Walking Through Binder Designs Against a Polymerase Beta Nucleotidyltransferase Domain-Containing Protein

The target is a polymerase beta nucleotidyltransferase domain-containing protein from Planctomycetota.

Target sequence: MNVVEQVREQITQLCEKYGVKELYLFGSALREDFGPQSDVDMAVVFSRAGIAGSFDQYFDFKMELEQLLGRPVDLVCIGGIRNRVFRQELDQTKRLIYAA

Starting binder sequence: SNESDEAADVIVDSLIEYFKTKDEKYEKIAINAAKKVFGENASDEAERIIKRAVLEVGKPKKVKKKRLEALADFIVSEGKDAAQ

In silico complex, binder last:
């Protein structure tokens, strides 16, 4: 959590750059044992979907988040998740960090 | 929906085998599954997207199945929309 708060303004700028509607933390990023070697679990909703550039948008955003946070980011697009157990877990634990 | 779900499952299963074995036939299976959803007019895009996914997801020492499933679902959903 502290790593995300340290760069909150920069995350906001990236979300604006990539047209993010909502960005969340979930999973290990919310636990007390989160440390400097932990991956950051994030979930995203983009404002625009279904265009040819949306795949590059996802991967470029993920890459810039990783550069900013200095560690791997497991970035999940919420809207398409078919695994109901995973979706329920995500919806119950997610914490909003950006909304457009 | 049924076609999209089947394609996403094939992409997951084949990419898991690809990361285990590095045998290119599994990458080709994933590409072909994506092409079925993207359509003939977007077959080059389907291949490009799968190859980019392999490059970006395959960097770490471990691949998490639930995350790969979510990525495959995203690829198939967006590819179906792009085919319109």
């Amino acid at each position: 959590m502290n790593v995300v708060e340290q760069v909150r303004e920069q995350i906001t700028q990236l979300c604006e750059k990539y047209g993010v509607k909502e960005l969340y933390l979930f999973g290990s990023a919310l636990r007390e044992d989160f440390g400097p070697q932990s991956d950051v679990d994030m979930a995203v909703v983009f404002s625009r979907a279904g265009i040819a550039g949306s795949f590059d948008q996802y991967f470029d955003f993920k890459m810039e988040l990783e550069q900013l946070l200095g560690r791997p980011v497991d970035l999940v697009c919420i809207g398409g998740i078919r695994n109901r157990v995973f979706r329920q877990e995500l919806d119950q634990t997610k914490r909003l960090i950006y909304a457009a | 929906s049924n076609e999209s779900d089947e394609a996403a499952d094939v992409i997951v299963d084949s990419l898991i085998e690809y990361f285990k074995t590095k045998d290119e036939k599994y990458e080709k299976i994933a590409i072909n599954a994506a092409k079925k959803v993207f359509g003939e007019n977007a077959s080059d895009e389907a291949e490009r997207i799968i190859k980019r996914a392999v490059l970006e997801v395959g960097k770490p020492k471990k691949v998490k199945k639930k995350r790969l499933e979510a990525l495959a679902d995203f690829i198939v959903s967006e590819g179906k929309d792009a085919a319109q």

Every structure and outcome described here is computed by a structural model, not measured, so treat each effect as likely but unverified.

1. The first design makes two swaps in the starting binder: threonine in place of Val12, in helix 1, and lysine in place of Pro60, in the loop before helix 4. Provided both swaps are present, the binder's hold on the target is predicted to tighten. Neither original residue has a steady contact with the target. Thr12 gains none, but Lys60 forms salt bridges with the target's Asp39 and Asp74, taking over from the binder's Lys64, which loses its own to the same two residues. A positive charge beside two acids probably helps, though the two swaps were not separated. This design becomes the running best, carrying Thr12 and Lys60 forward.

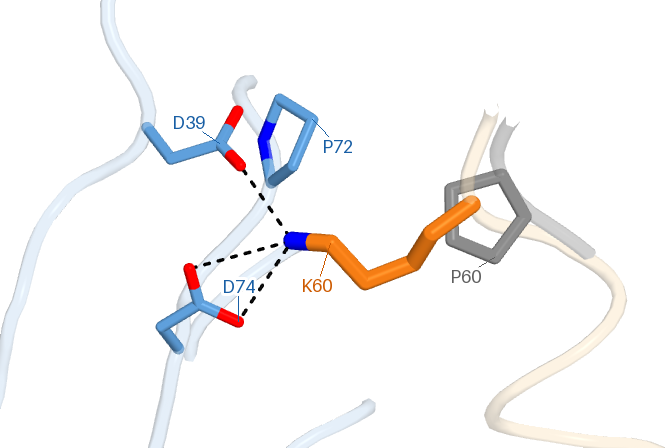
Lysine in place of Pro60, with the old side chain in gray, the new one in orange and the target's Asp39, Pro72 and Asp74 in blue. In every panel, a dashed line is a polar contact in that particular model; the text goes by what most predictions agree on, which may be fewer bonds.

2. The next design puts isoleucine in place of Ala70 and lysine in place of Asp81, both in helix 4. Here's my read on the pair: probably a loss in predicted affinity. Ala70 only grazes the target's Val76, Ile81 and Phe86, while Ile70 sits firmly against Val76 and Phe86. Residue 81 is marginal either way, near Gly50 as aspartate and near Ala49 as lysine. Elsewhere, Lys66 loses its salt bridge with the target's Glu89, Arg67 its contact with Phe26 and Leu71 its contact with Tyr58. The bulkier Ile70 may disturb these neighbors, but the pair can't be untangled. The running best stays as it was.

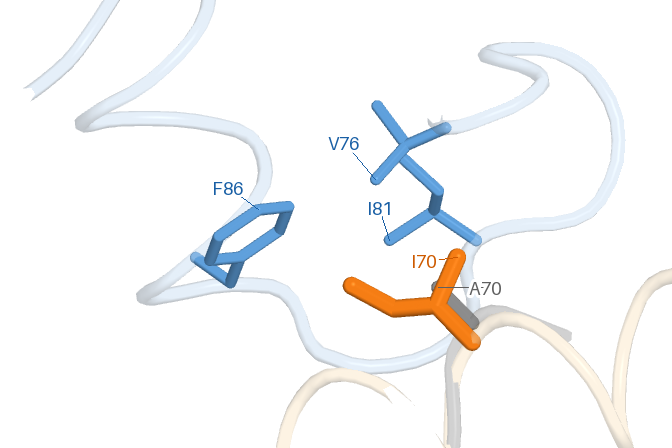
Isoleucine in place of Ala70, shown with the target's Val76, Ile81 and Phe86.

3. Now two helix 1 acids change: glutamate in place of Asp5 and lysine in place of Asp9. The short version for this pair: likely worse binding, by the model's estimate. In the running best, Asp5 lies against the target's Arg82, forms a salt bridge with it, and also hydrogen-bonds to it through its own backbone; Asp9 adds a second salt bridge. Glu5 keeps only the packing, and Lys9 has no steady contact. Lysine's positive charge is a poor match for an arginine, which may account for part of the loss. The running best is unchanged.

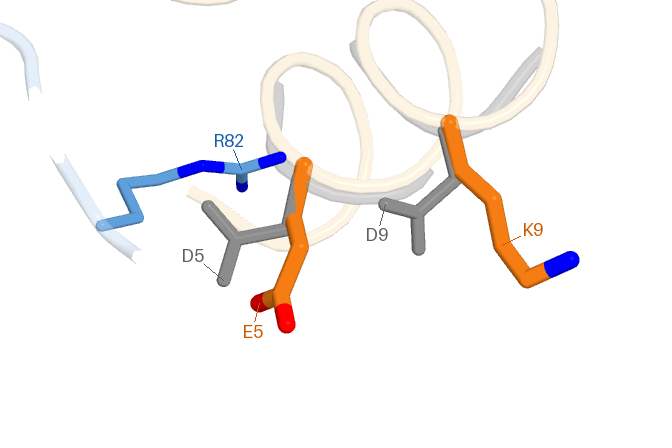
Glutamate in place of Asp5 and lysine in place of Asp9, shown with the target's Arg82.

4. This design has a single swap, threonine in place of Phe74 in helix 4. The Thr74 variant is thought to leave this binder less able to bind the target. Phe74 rests against the target's Phe55, Tyr58 and Cys77. Thr74 still reaches Phe55 and Cys77 but loses Tyr58, and the nearby Glu78 loses its hydrogen bond to the target's Ser54. Threonine is smaller and more polar than phenylalanine, so it probably fills this greasy, partly aromatic patch less well. The running best keeps Phe74.

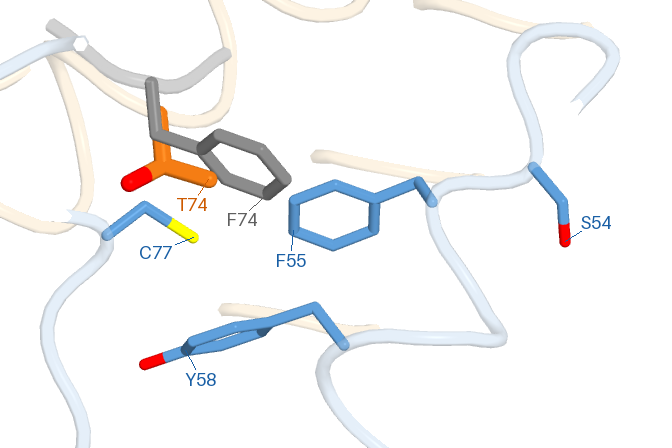
Threonine in place of Phe74, shown with the target's Ser54, Phe55, Tyr58 and Cys77.

5. Next comes glycine in place of Asp73, also in helix 4. Scoring this swap suggests essentially unchanged binding to the target. That may surprise you, because Asp73 is busy: it packs against the target's Arg82, forms a salt bridge with it, and hydrogen-bonds to its backbone. Gly73, with no side chain, merely brushes Gly80 and Arg82, and Glu69 loses its hydrogen bond to Asn83. In partial exchange, Arg67 gains contact with the target's Val76, Ala70 with Ile81 and Leu71 with Phe55. Those gains may offset the losses. The running best is retained, with Asp73 in place.

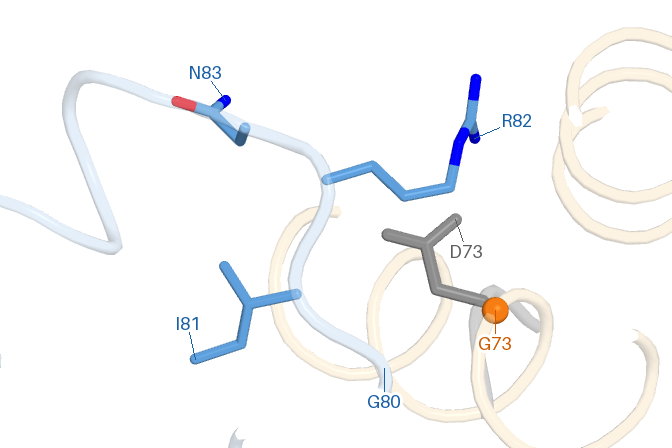
Glycine in place of Asp73, shown with the target's Gly80, Ile81, Arg82 and Asn83.

6. This design combines alanine in place of Asp9, in helix 1, with lysine in place of Phe74, in helix 4. Provided both swaps are present, the binder's hold on the target is predicted to loosen by a large margin. Ala9 gives up the salt bridge with the target's Arg82, and Asp5 loses its backbone hydrogen bond there. Lys74 still touches Phe55, Tyr58 and Cys77, as Phe74 did, but places a charge among mostly nonpolar neighbors, which is a plausible part of the cost. The two swaps can't be weighed separately. Neither is carried forward.

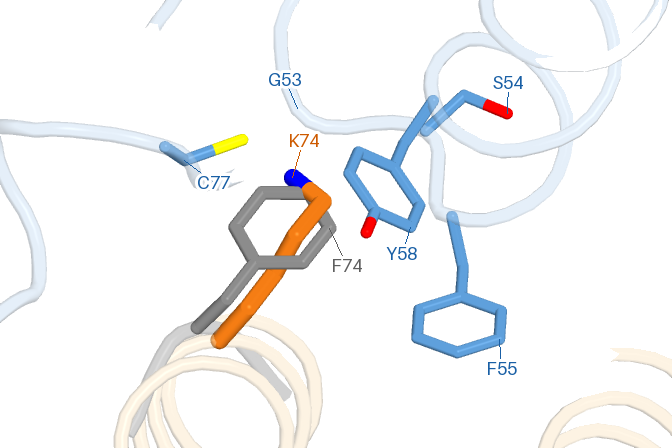
Lysine in place of Phe74, shown with the target's Gly53, Ser54, Phe55, Tyr58 and Cys77.

7. Here two arginines change: asparagine in place of Arg52, in helix 3, and methionine in place of Arg67, in helix 4. Here's my read on the pair: probably no real difference in predicted affinity. Arg52 forms salt bridges with the target's Asp56 and Asp60 and packs against Phe59; Asn52 keeps only the packing. Arg67's salt bridges with Asp41 and Asp74 also go, yet Met67 still lies against Phe26, Asp41, Asp74 and Phe86. Lys64 picks up a salt bridge with Asp74, and Glu56 one with the target's Lys62. These new charge pairs may compensate for the lost ones. The running best does not change.

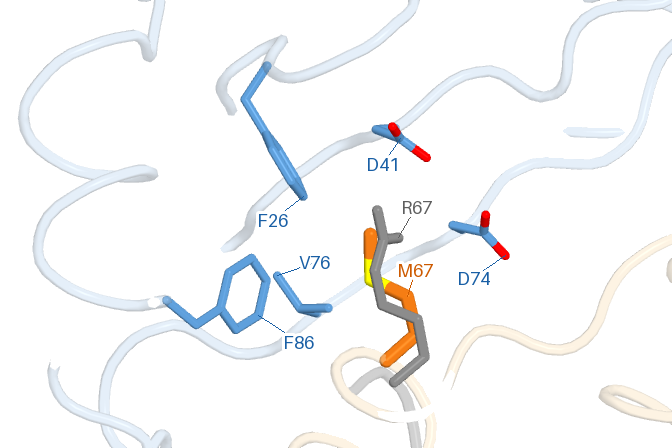
Methionine in place of Arg67, shown with the target's Phe26, Asp41, Asp74, Val76 and Phe86.

8. A single swap follows: histidine in place of Glu56, toward the end of helix 3. The short version for His56: likely no change in predicted binding. Glu56 packs against the target's Phe59, and His56 does the same, with no other contact shifting. Since the one contact survives, a flat result is reasonable. The running best keeps Glu56.

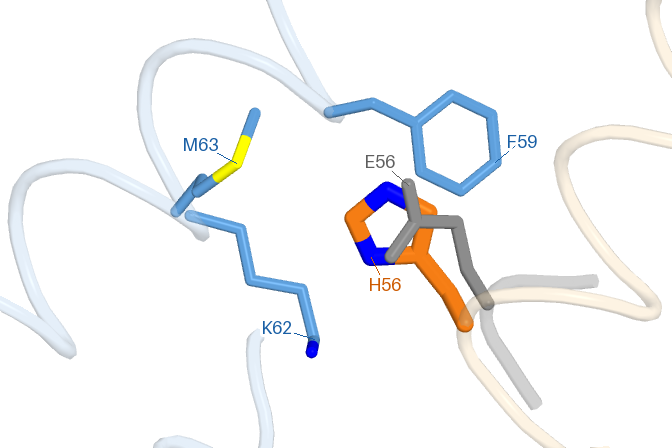
Histidine in place of Glu56, shown with the target's Phe59, Lys62 and Met63.

9. The same position changes again, with aspartate in place of Glu56, alongside glutamate in place of Asp81 near the end of helix 4. The variant with both swaps is thought to leave this binder better able to bind the target. Asp56 keeps the contact with the target's Phe59 and adds packing and a salt bridge with Lys62, though it also sits near the like-charged Glu66. Glu81 has no steady contact, where Asp81 only grazed Gly50. The new pairing of opposite charges at Lys62 is the likeliest visible reason, but Glu81 can't be ruled out as a contributor. This is the new running best, with Asp56 and Glu81 carried forward.

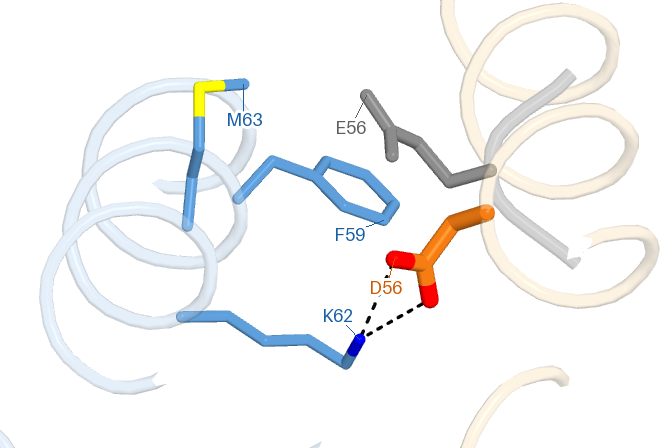
Aspartate in place of Glu56, shown with the target's Phe59, Lys62 and Met63.

10. Attention returns to the loop, with isoleucine in place of Lys60. Scoring this swap suggests poorer binding to the target. In the running best, Lys60 forms a salt bridge with the target's Asp74, despite lying near the like-charged Lys62. Ile60 does no more than graze Asp39. An uncharged side chain can't pair with the acids here, which probably explains the loss. Lys60 stays in the running best.

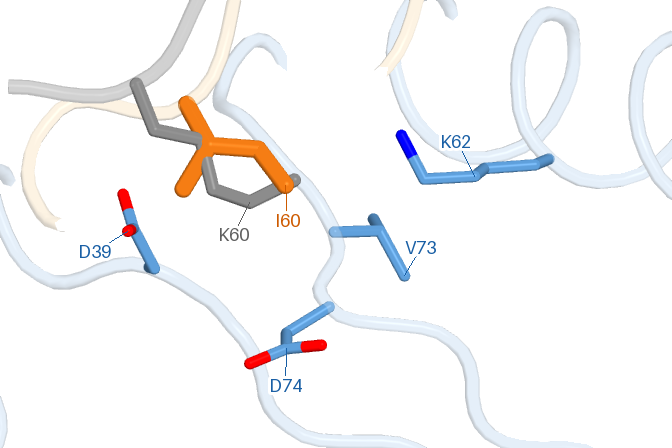
Isoleucine in place of Lys60, shown with the target's Asp39, Lys62, Val73 and Asp74.

11. This design places phenylalanine in place of Asp9, in helix 1. Provided this swap is present, the binder's hold on the target is predicted to loosen. Asp9's salt bridge with the target's Arg82 disappears, and Phe9 only skims that residue. Lys60 gains a salt bridge with Asp39, evidently not enough to make up for it. Losing a negative charge beside an arginine is the simplest explanation. The running best retains Asp9.

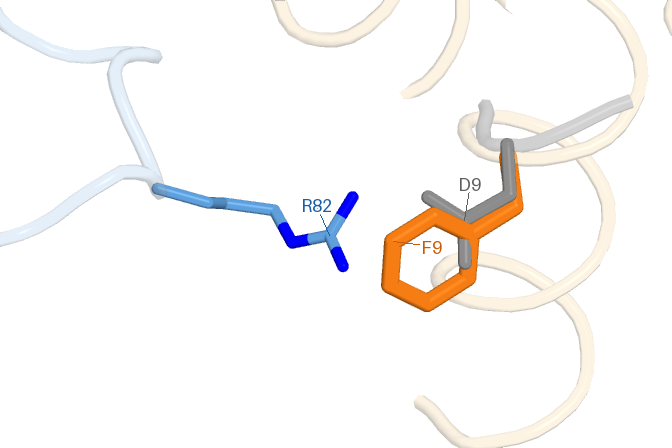
Phenylalanine in place of Asp9, shown with the target's Arg82.

12. Two helix 4 residues change together: tryptophan in place of Arg67 and arginine in place of Asp73. Here's my read on the pair: probably a large loss in predicted affinity. Trp67 gives up Arg67's salt bridge with the target's Asp41 but touches more residues: Phe26, Asp41, Asp74, Leu75, Val76 and Phe86. Arg73 replaces an attraction to Arg82 with a clash of like charges, and the binder's Asp5 and Asp9 lose their contacts with Arg82 too. That repulsion is a plausible cause, though Trp67's share is unknown. The running best stands.

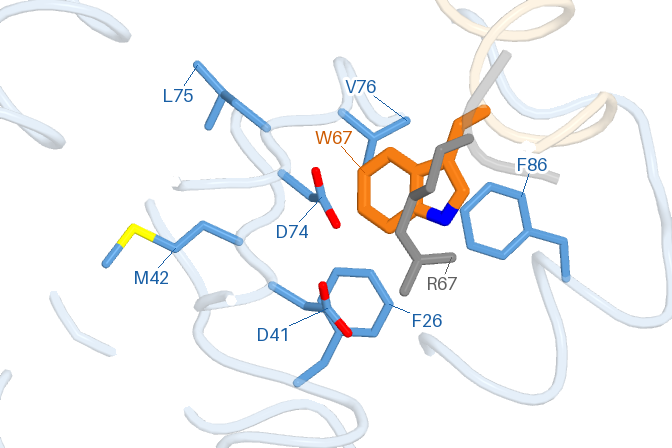
Tryptophan in place of Arg67, shown with the target's Phe26, Asp41, Met42, Asp74, Leu75, Val76 and Phe86.

13. At the start of helix 4, this design has leucine in place of Lys66. The short version for Leu66: likely no change in predicted binding. Lys66 packs against the target's Phe86 and forms a salt bridge with Glu89. Leu66 keeps the first contact and loses the second, while Lys60 gains a salt bridge with Asp39. Leucine suits a phenylalanine neighbor, which may balance the lost charge pair. The running best keeps Lys66.

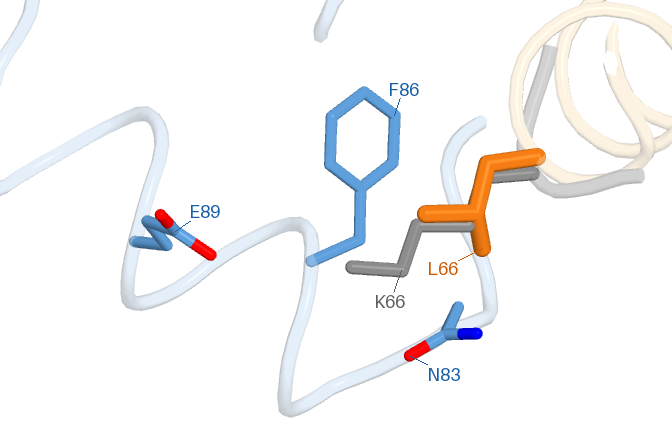
Leucine in place of Lys66, shown with the target's Asn83, Phe86 and Glu89.

14. Helix 1 changes next, with valine in place of Phe19. The Val19 variant is thought to leave this binder better able to bind the target. Neither Phe19 nor Val19 has a steady contact with the target. The only recorded change is elsewhere: Lys64 gains a salt bridge with the target's Asp39. The contacts don't really explain how a distant, smaller side chain would bring that about. This design becomes the running best, and Val19 is carried forward.

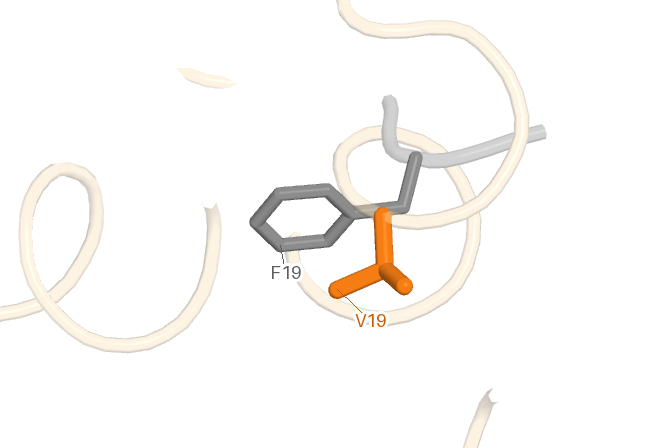
Valine in place of Phe19, a position with no target residue close enough to be drawn.

15. This design pairs tyrosine in place of Lys64, in the loop, with leucine in place of Arg67, in helix 4. Scoring the pair suggests poorer binding to the target. Lys64 now holds salt bridges with the target's Asp39, Asp41 and Asp74; Tyr64 has no steady contact. Leu67 keeps Asp74 but loses Phe26 and the salt bridge with Asp41, and Lys66 loses its own with Glu89. Removing two positive charges from an acidic patch probably hurts, though the swaps aren't separated. The running best stays put.

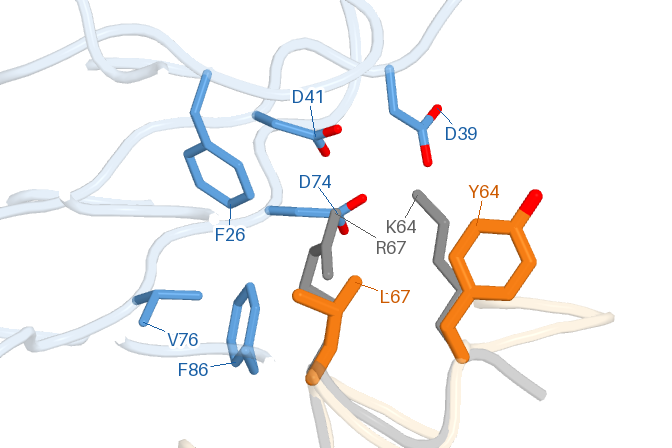
Leucine in place of Arg67 and tyrosine in place of Lys64, shown with the target's Phe26, Asp39, Asp41, Asp74, Val76 and Phe86.

16. Position 64 changes again, with serine in place of Lys64, together with aspartate in place of Glu81. Provided both swaps are present, the binder's hold on the target is predicted to loosen. Ser64 makes none of Lys64's salt bridges with Asp39, Asp41 and Asp74. Residue 81 has no steady contact in either form. The lost positive charge is the likelier reason, although the change at 81 could contribute. Lys64 and Glu81 remain in the running best.

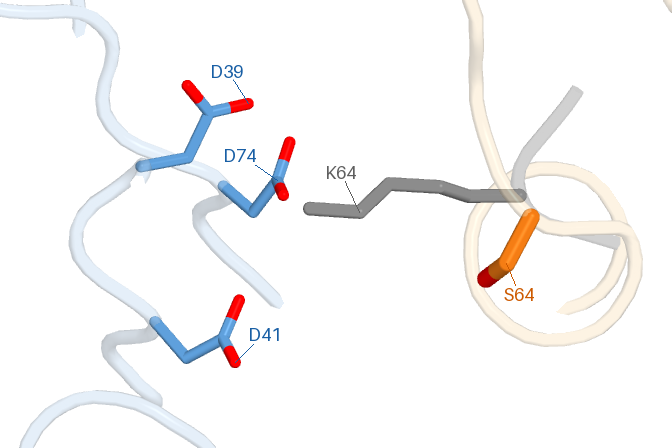
Serine in place of Lys64, shown with the target's Asp39, Asp41 and Asp74.

17. Two helix 4 positions change here: isoleucine in place of Lys66 and methionine in place of Phe74. Here's my read on the pair: probably a loss in predicted affinity. Ile66 touches the target's Asn83 and Phe86 but loses the salt bridge with Glu89. Met74 keeps Tyr58 and Cys77 but gives up Phe55. Arg67 gains a salt bridge with Asp74, while Lys64 loses those with Asp39 and Asp74. Methionine lacks phenylalanine's aromatic ring, which may matter beside Phe55, but the blame can't be assigned to one swap. The running best is kept.

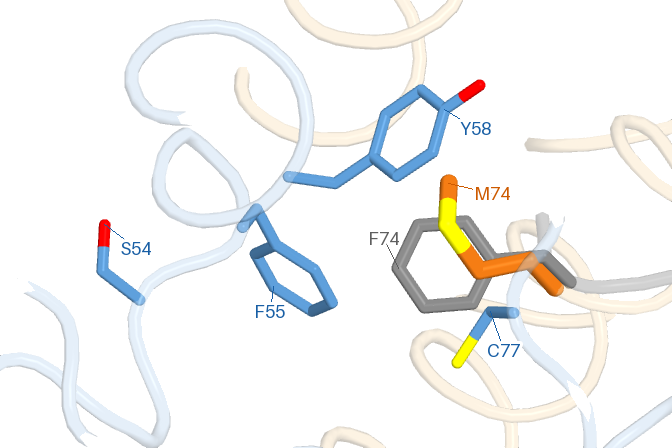
Methionine in place of Phe74, shown with the target's Ser54, Phe55, Tyr58 and Cys77.

18. This design has valine in place of Lys60, in the loop, and phenylalanine in place of Leu71, in helix 4. The short version for the pair: likely worse binding, as modelled. Val60 loses the salt bridge with the target's Asp74. Phe71 keeps Leu71's contact with Tyr58 and adds Phe59, but Asp56 loses its packing on Lys62, and Ala70 its contact with Val76. The missing charge at 60 is a reasonable suspect; Phe71's own effect stays open. The running best remains as it was.

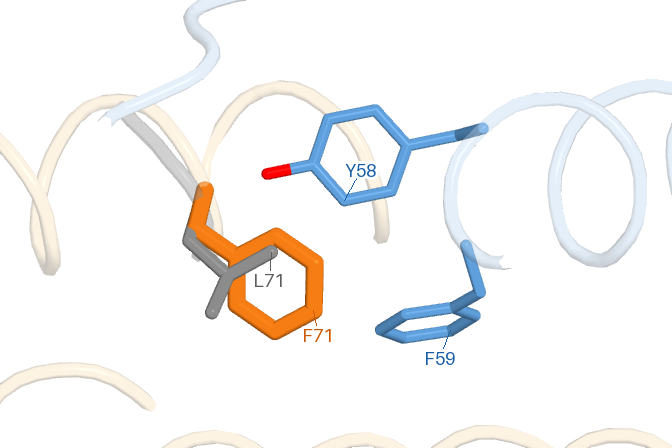
Phenylalanine in place of Leu71, shown with the target's Tyr58 and Phe59.

The overall best is therefore the design with valine in place of Phe19, which also carries Thr12, Asp56, Lys60 and Glu81. It is predicted to bind far better than the starting binder, and its modelled interface is a confident one.

Final binder sequence: SNESDEAADVITDSLIEYVKTKDEKYEKIAINAAKKVFGENASDEAERIIKRAVLDVGKKKKVKKKRLEALADFIVSEGKEAAQ

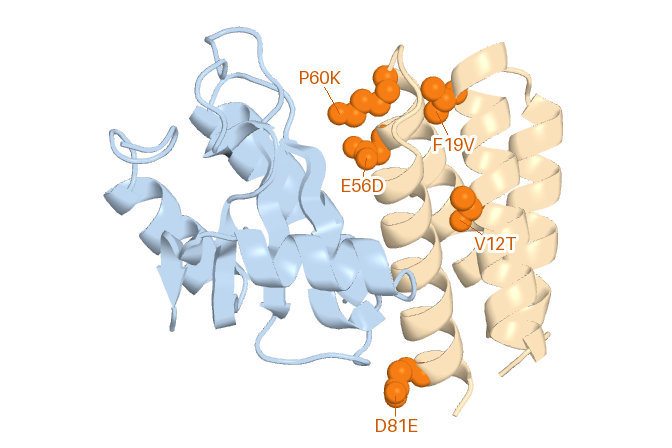
The whole final complex, with the target in pale blue, the binder in pale orange and the side chains that differ from the start as orange spheres.

What does this target want from a binder? The predictions favor matching charge on two sides of a greasy center. Around the target's Asp39, Asp41 and Asp74, they favor lysine at binder positions 60 and 64. Replacing Lys60 with isoleucine is costly by itself, and both designs lacking Lys64 fare worse, though each carries a second swap. Arg67 fits the same patch, but methionine there, alongside asparagine at 52, costs nothing noticeable.

Around the target's Arg82, the predictions favor acids. Asp9 has the clearest support, since phenylalanine alone there is worse. Asp5 probably helps, but was only tested together with Asp9. Asp73 can become glycine without apparent loss, so its many contacts overstate its importance; arginine there, beside another arginine, is best avoided.

In the center, position 74 calls for phenylalanine, against Phe55, Tyr58 and Cys77. Threonine alone is worse, and lysine and methionine appear only in weaker designs with second swaps. At 56, aspartate can pair with Lys62, while glutamate and histidine look interchangeable. Position 66 accepts lysine or leucine. Larger side chains at 70 and 71 have no support so far, though neither was tested alone. Finally, Val19 is a reminder that a residue away from the interface can matter too, even when the contacts don't say why.